# Mutating a nanobody against a Rotaria homeobox protein

The target was a homeobox domain-containing protein from Rotaria, possibly a single domain of it.

Target sequence: MAFYGLNPDLLAQCARKFAQAEQKFTNEQLEYLRQYYTVNKYPLSHDFQAIAKQWNIDDFHFNISLDYWFLGRRMAEQEIVERRDQGRIAAA

Starting nanobody, numbered sequentially along the chain: QLQLVESGGGLVQAGGSMRLSCAASGSISSFLMGWHRQAPGKQRELVAAIIVDLTYYDDSVKGRFTISRDNTKNTVYLQMNSLKVEDTAVYYCARYDFGRNEPDYWGQGTQVTVSS

A model of the two together, with the target as the first chain:
């Protein structure tokens, strides 16, 4: 699967980083992030800082975890789209 | 629309070091960023790439080159150490938009010349 020009090893690493990020966040944080994602799928650096600040976190590693979480959500959505397109082509 | 501007190239002796910078006119956050190079008579090739803090390197530069980024400055760097004559090329910064297999934006390039 070609995605973002990444080879399969890099894709697997991104998936692991997403899973690690989900394990670090509290359930309340995850619910917030899922709602945030419906409004903004491409947060900028200042958006990550604002998200973390509301939880009184000023930590570079936490912002990296946010970055991987949004990347992983976008990757999962892309996989769903690709599976539907392959299914539509096969049914046609 | 997005502009990528490379800088830091020039002439360097073999064994030397050089750092390239790529300033973006917009956000590079969460995008795959890459450095490519094109030597005379050769096709452009991917040298290094970074997404968030995961990195990739071509085998020819592993251990010598380091890609990094500063999202607050919208800048990507390529630190090149132990330079060889074979590293002589025009180096291009690139950004891949989401879901793309090839770069959507290129810089104009910066020349790196390594003399023996």

All structures and effects on binding described here were computed, not measured.

## Methionine in place of Ser27

Ser27, in the nanobody's CDR1 loop, only grazed target Leu44. With methionine there, predicted binding was essentially unchanged, and the starting design remained the parent. The longer side chain reached target Tyr42 and Leu44, but binder Val52 lost contact with target Ile64, perhaps offsetting the gain.

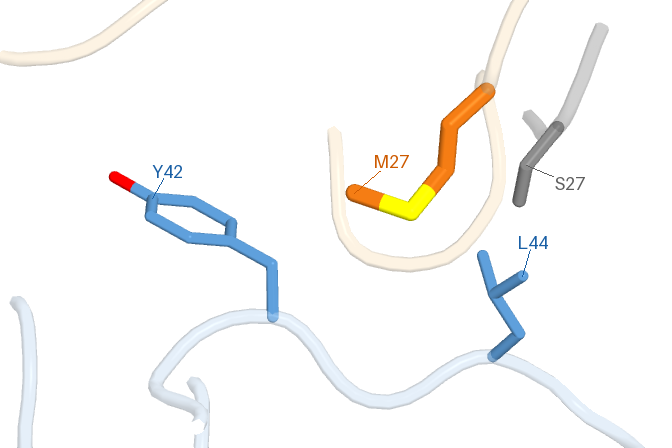
Methionine (orange) in place of Ser27 (gray), with target Tyr42 and Leu44 (blue). These views use one predicted model apiece and draw its polar contacts as dashes; some don't hold up in repeat predictions, and the text doesn't count them.

## Aspartate in place of Leu32, leucine in place of Phe98

Leu32 in CDR1 lay against target Tyr4 and Leu6, while Phe98 in CDR3 met target Phe3, Tyr4, Tyr42 and Arg74. The double variant ranked far worse and was dropped. It could not be placed reliably on the target. Burying a charge among hydrophobic groups may have been costly, although neither mutation was tested alone.

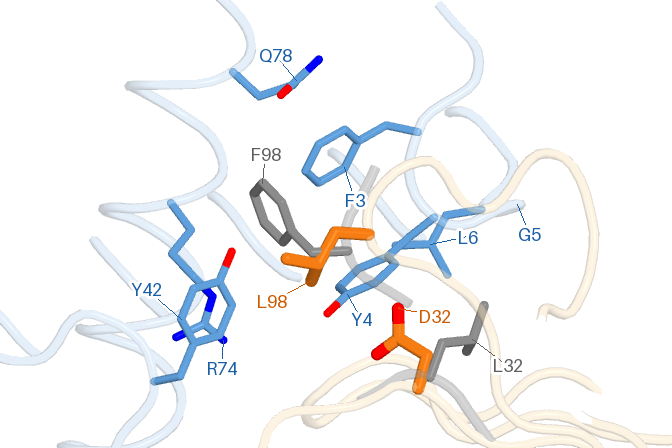
Aspartate in place of Leu32 and leucine in place of Phe98, overlaid on the parent's pose near target Tyr4, Leu6 and Tyr42.

## Tryptophan in place of Asp53

Asp53 in CDR2 rested against target Tyr68 and hydrogen-bonded to it through both side chain and backbone. Tryptophan was predicted to impair binding, so aspartate stayed. No dependable pose emerged, plausibly because the bulky indole could not reproduce the carboxylate's hydrogen bonding.

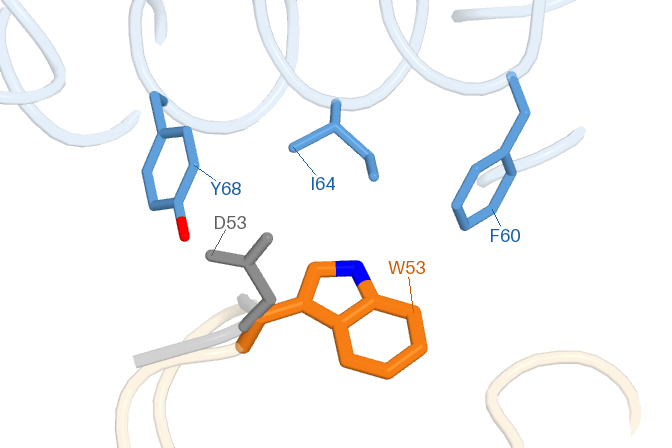
Tryptophan in place of Asp53, with target Phe60, Ile64 and Tyr68.

## Arginine in place of Glu102

Glu102 in CDR3 had no consistent partner on the target. The arginine variant ranked about level with the parent and was not kept. Arginine found no partner either, which probably explains why reversing the charge mattered so little.

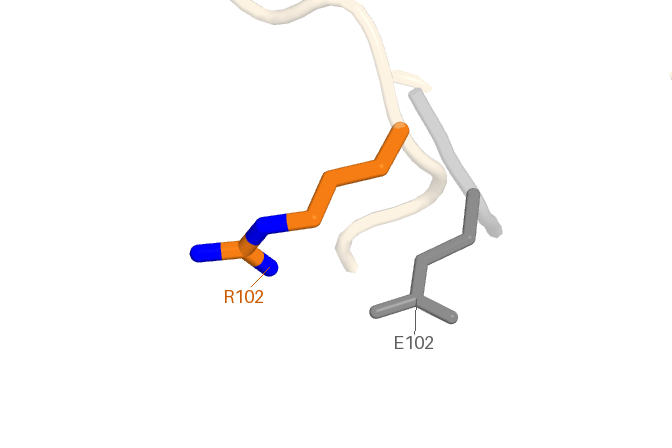
Arginine in place of Glu102, with no target residue near enough to show.

## Glutamate in place of Val52, tyrosine in place of Asn101

Val52 in CDR2 sat against Ile64, Asp67 and Tyr68 on a target helix, and Asn101 in CDR3 touched target Ala2. By the model, this variant was far less likely to bind, and it was discarded. Its placement was uncertain. Glutamate may have been repelled by target Asp67, but the tyrosine could also have contributed.

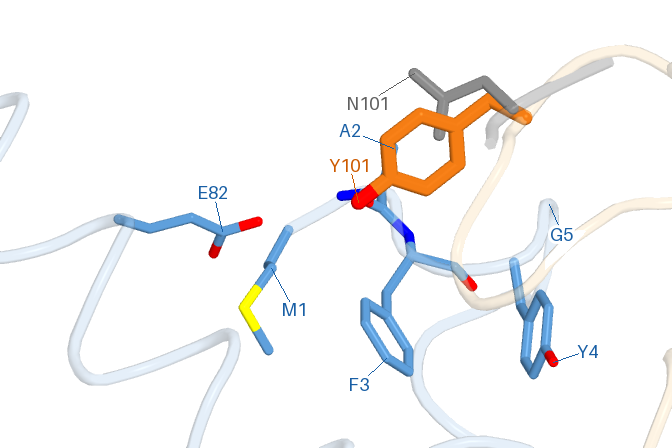
Tyrosine in place of Asn101, overlaid on the parent's pose near target Ala2, Phe3 and Tyr4.

## Glutamine in place of Phe98

The ring of binder Phe98 contacted target Phe3, Tyr4, Tyr42 and Arg74. Glutamine made little difference to predicted binding, and the parent stood. Of those target residues it kept only Phe3 and Tyr42, suggesting that the ring contributed less than its many neighbors implied.

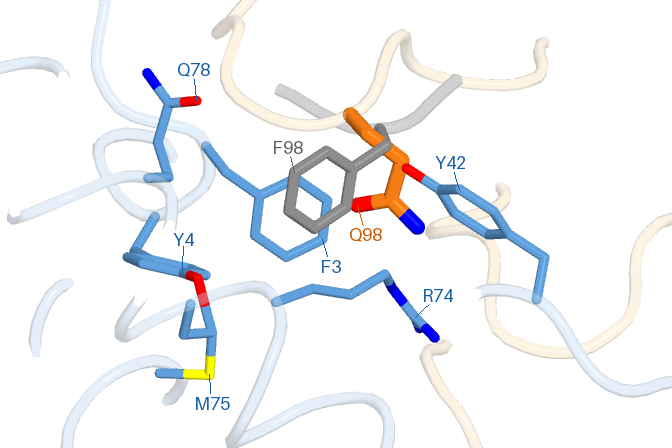
Glutamine in place of Phe98, with target Phe3, Tyr4, Tyr42 and Arg74.

## Tyrosine in place of Asp97

Asp97 in CDR3 brushed target Tyr4. Tyrosine was expected to leave affinity much the same and was not adopted. It too only skimmed that residue. Contacts gained elsewhere, such as binder Phe31 with target Tyr42, may have been balanced by the separation of binder Leu32 from target Leu6.

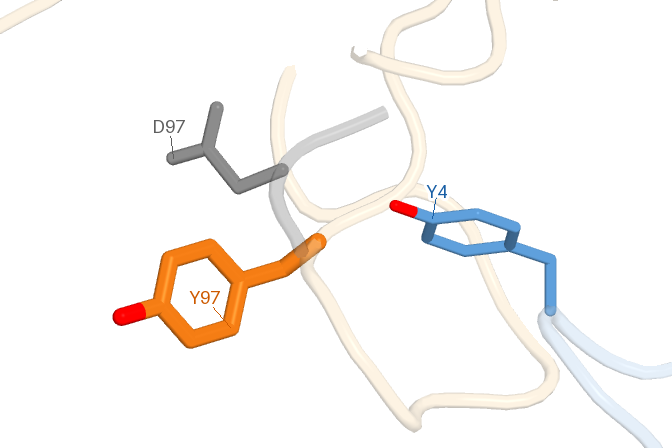
Tyrosine in place of Asp97, with target Tyr4.

## Leucine in place of Phe98, valine in place of Gly99

In CDR3, Phe98 lay among target Phe3, Tyr4, Tyr42 and Arg74, while Gly99 scarcely reached the first two. Predicted binding was far stronger with these mutations, and the variant became the parent.

The pose shifted. Binder Leu98 now met target Leu71 and Met75, and binder Val99 met target Met75, Gln78 and Glu79. In CDR2, Ile51 traded target Tyr4 for Cys14, and Asp53 gained a salt bridge to target Lys17, although backbone hydrogen bonds to target Tyr68 were lost. The aliphatic pair probably suited the hydrophobic helical surface around target Met75, but neither mutation can be credited alone.

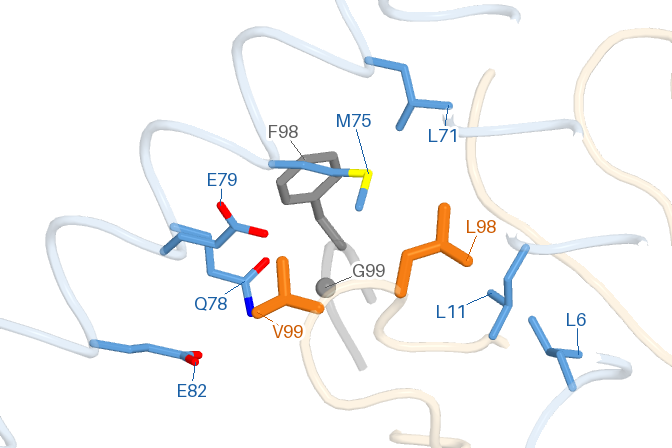
Leucine in place of Phe98 and valine in place of Gly99, with the earlier binder overlaid on the new pose near target Leu71, Met75, Gln78 and Glu79.

## Arginine in place of Glu102, in the new parent

Binder Glu102 still lacked a stable contact in the shifted pose. Arginine again left predicted binding about the same and was set aside. It remained unengaged, and a new contact between binder Tyr56 and target Leu10 brought no evident benefit.

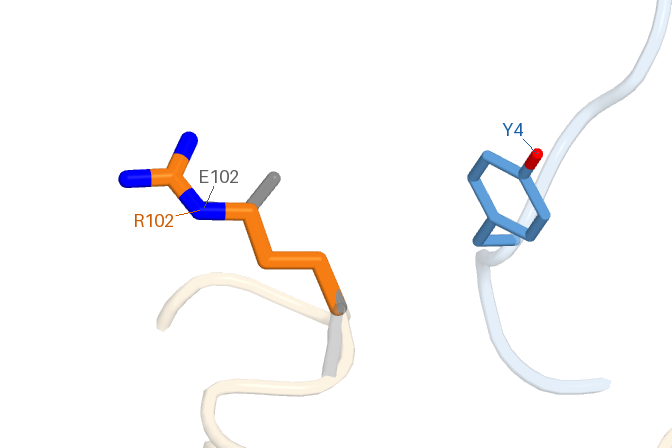
Arginine in place of Glu102, with target Tyr4.

## Arginine in place of Ser30

Ser30 in CDR1 hydrogen-bonded to target Asp67. Arginine was expected to reduce affinity sharply, so serine was retained. Although opposite charges might have paired, the model found no reliable binding arrangement. The broad guanidinium group may have fitted poorly, but there were no contacts to confirm this.

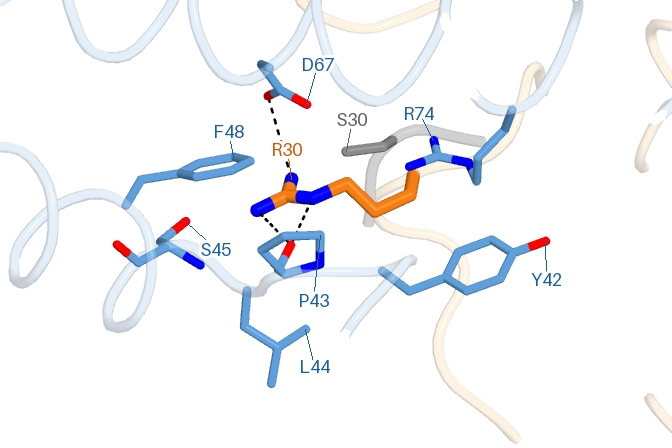
Arginine in place of Ser30, with target Tyr42, Leu44, Asp67 and Arg74.

## Valine in place of Asp53

Binder Asp53 now formed a salt bridge with target Lys17, lay against target Ile64 and Tyr68, and hydrogen-bonded to the latter. The valine variant ranked far worse and was rejected. Valine kept only the Ile64 contact, and neighboring Leu54 parted from target Lys17 and Tyr68. As with tryptophan, losing the carboxylate's hydrogen bond probably loosened CDR2.

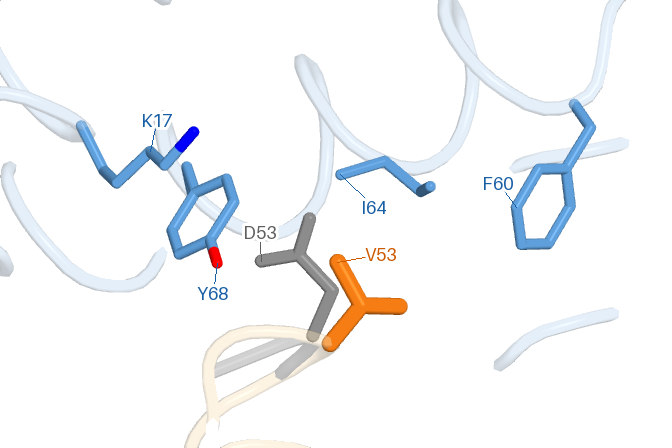
Valine in place of Asp53, with target Lys17, Ile64 and Tyr68.

## Arginine in place of Leu54

Leu54 in CDR2 nestled among target Leu10, Gln13, Cys14, Lys17 and Tyr68. Predicted binding was far weaker with arginine, and leucine stayed. A hydrogen bond to target Gln13 replaced that packing, and binder Asp53 lost its salt bridge. The site appeared to need a hydrophobic group, and target Lys17 may have repelled the added charge.

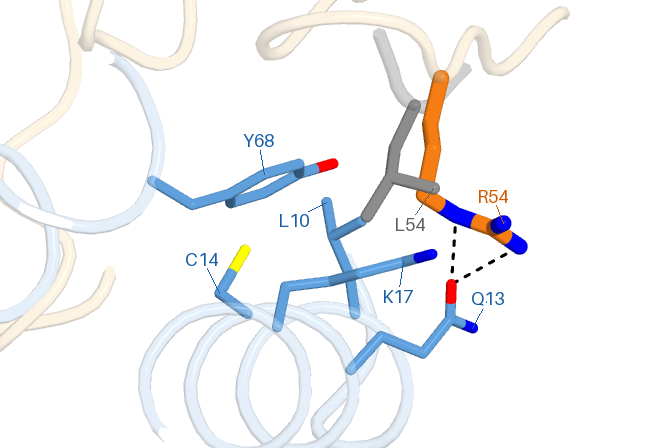
Arginine in place of Leu54, with target Leu10, Gln13, Cys14, Lys17 and Tyr68.

## Lysine in place of Ser30, glutamine in place of Tyr56

Binder Ser30 hydrogen-bonded to target Asp67, and Tyr56 in CDR2 leaned on target Asn7. The variant ranked alongside the parent, which was retained.

Lysine formed a salt bridge with target Asp67, lay along target Tyr42 and Leu44, and hydrogen-bonded to the backbone of target Pro43. Glutamine bonded to the backbone of target Asn7. Losses in CDR2, including the Asp53 salt bridge, may have canceled these gains. With glutamine present, at least, position 30 could accept a long, positive side chain.

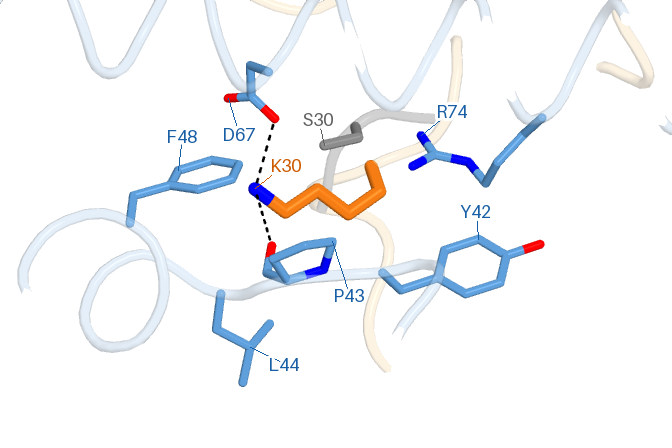
Lysine in place of Ser30, with target Tyr42, Pro43, Leu44 and Asp67.

## Alanine in place of Leu32

In this parent, Leu32 of CDR1 contacted target Leu6. Alanine was predicted to improve binding, and this variant became the parent.

Alanine itself made no lasting contact. However, binder Ile51 and Tyr56 both reached target Leu10, and the backbone of binder Ser30 hydrogen-bonded to target Arg74. Removing bulk may have let the surrounding loops settle more favorably. The gain came even though binder Ile51 left target Leu71 and binder Asp53 lost its salt bridge, suggesting that the bridge was dispensable.

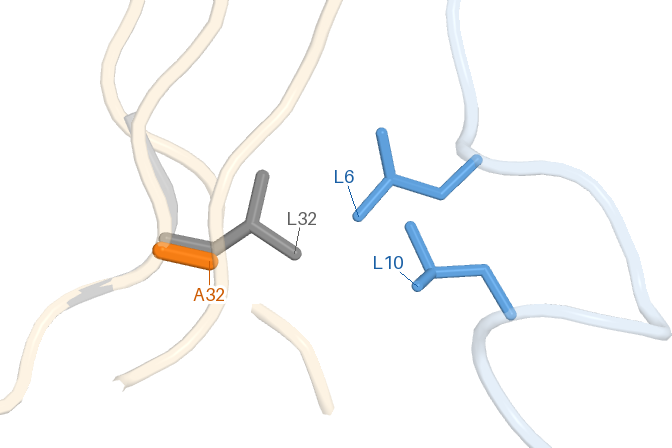
Alanine in place of Leu32, with target Leu6 and Leu10.

## Tyrosine in place of Val52, proline in place of Tyr56

In CDR2, Val52 touched target Ile64, Asp67 and Tyr68, and Tyr56 touched target Asn7 and Leu10. The pair was predicted to impair binding severely and was not carried forward. The new tyrosine exchanged target Ile64 for Leu71, proline kept only target Leu10, and binder Leu54 lost target Cys14. Crowding by the ring, a backbone distorted by proline, or both could have been responsible.

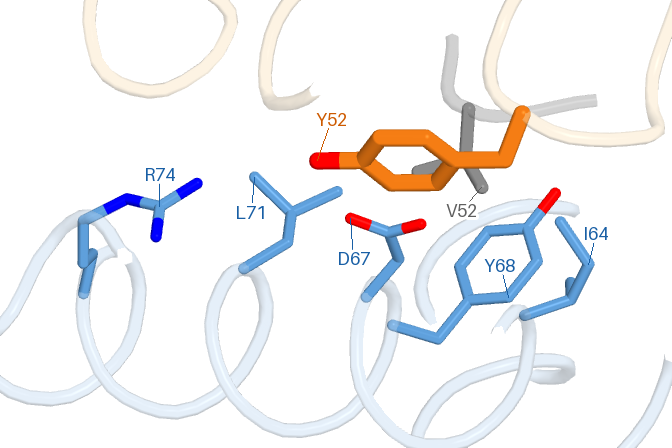
Tyrosine in place of Val52, with target Ile64, Asp67, Tyr68 and Leu71.

## Phenylalanine in place of Thr55

Thr55 in CDR2 made only glancing contact with target Leu10. Expected affinity hardly moved with phenylalanine, so threonine remained. The ring was equally peripheral, and binder Asp53 regained its salt bridge to target Lys17 without apparent benefit.

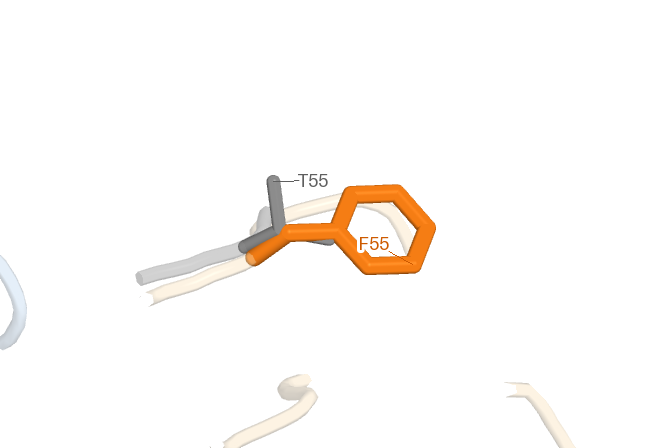
Phenylalanine in place of Thr55, with no target residue near enough to show.

## Arginine in place of Asn101, alanine in place of Pro103

In CDR3, Asn101 contacted target Gly5 and Leu11 and hydrogen-bonded to the backbone of target Leu6, while Pro103 rested on target Tyr4. Predicted binding was weaker, and the parent was kept. Arginine retained only target Leu11, and alanine hardly reached target Tyr4. A looser hold on the target's N-terminal loop was the likely cause, though the mutations' effects could not be separated.

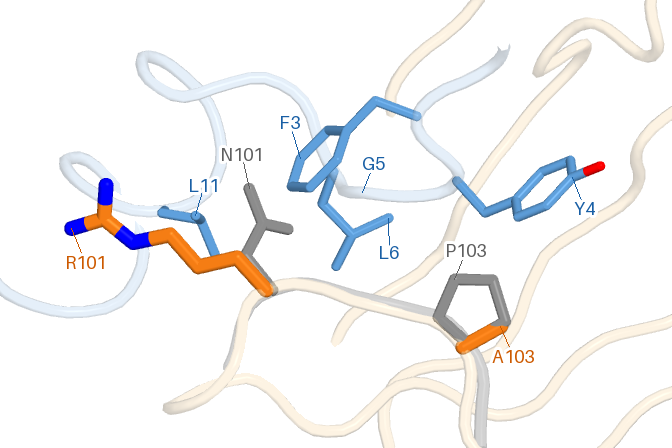
Arginine in place of Asn101 and alanine in place of Pro103, with target Tyr4, Gly5, Leu6 and Leu11.

## The resulting design

The best design carried alanine in place of Leu32, leucine in place of Phe98 and valine in place of Gly99. It ranked far better than the starting nanobody, and its interface was modeled with confidence.

Final sequence: QLQLVESGGGLVQAGGSMRLSCAASGSISSFAMGWHRQAPGKQRELVAAIIVDLTYYDDSVKGRFTISRDNTKNTVYLQMNSLKVEDTAVYYCARYDLVRNEPDYWGQGTQVTVSS

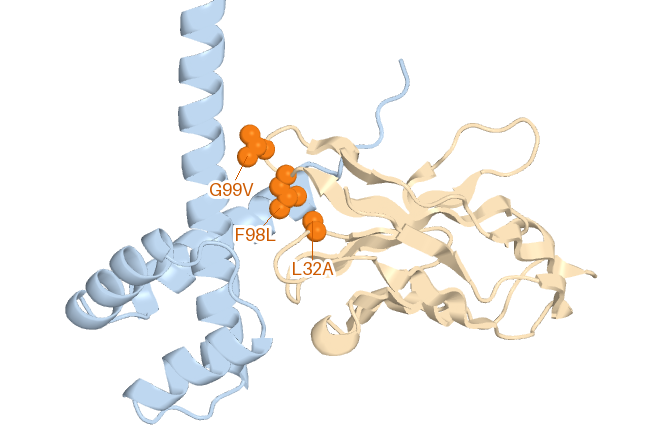
The final complex, with the target pale blue, the binder pale orange and the mutated side chains as orange spheres.

## What this target wants from a binder

The predictions favored aliphatic side chains at binder positions 98 and 99 together, facing the helix around target Met75, and a small residue at position 32. In CDR2 they favored keeping compact Val52 beside target Ile64, Asp53 hydrogen-bonded to target Tyr68, and hydrophobic Leu54 against target Cys14 and Lys17. Binder Ser30 suited target Asp67, while binder Asn101 and Pro103 held the target's N-terminal loop alongside framework residues such as Leu46 and Trp106.

The predictions argued against arginine at binder positions 30 and 54 and hydrophobic replacements for Asp53. Aspartate at 32, glutamate or tyrosine at 52, proline at 56 and changes at 101 and 103 were also suspect, but appeared only in paired mutations. The substitutions tried at binder positions 27, 55, 97 and 102 offered no clear predicted gain, even when they added contacts.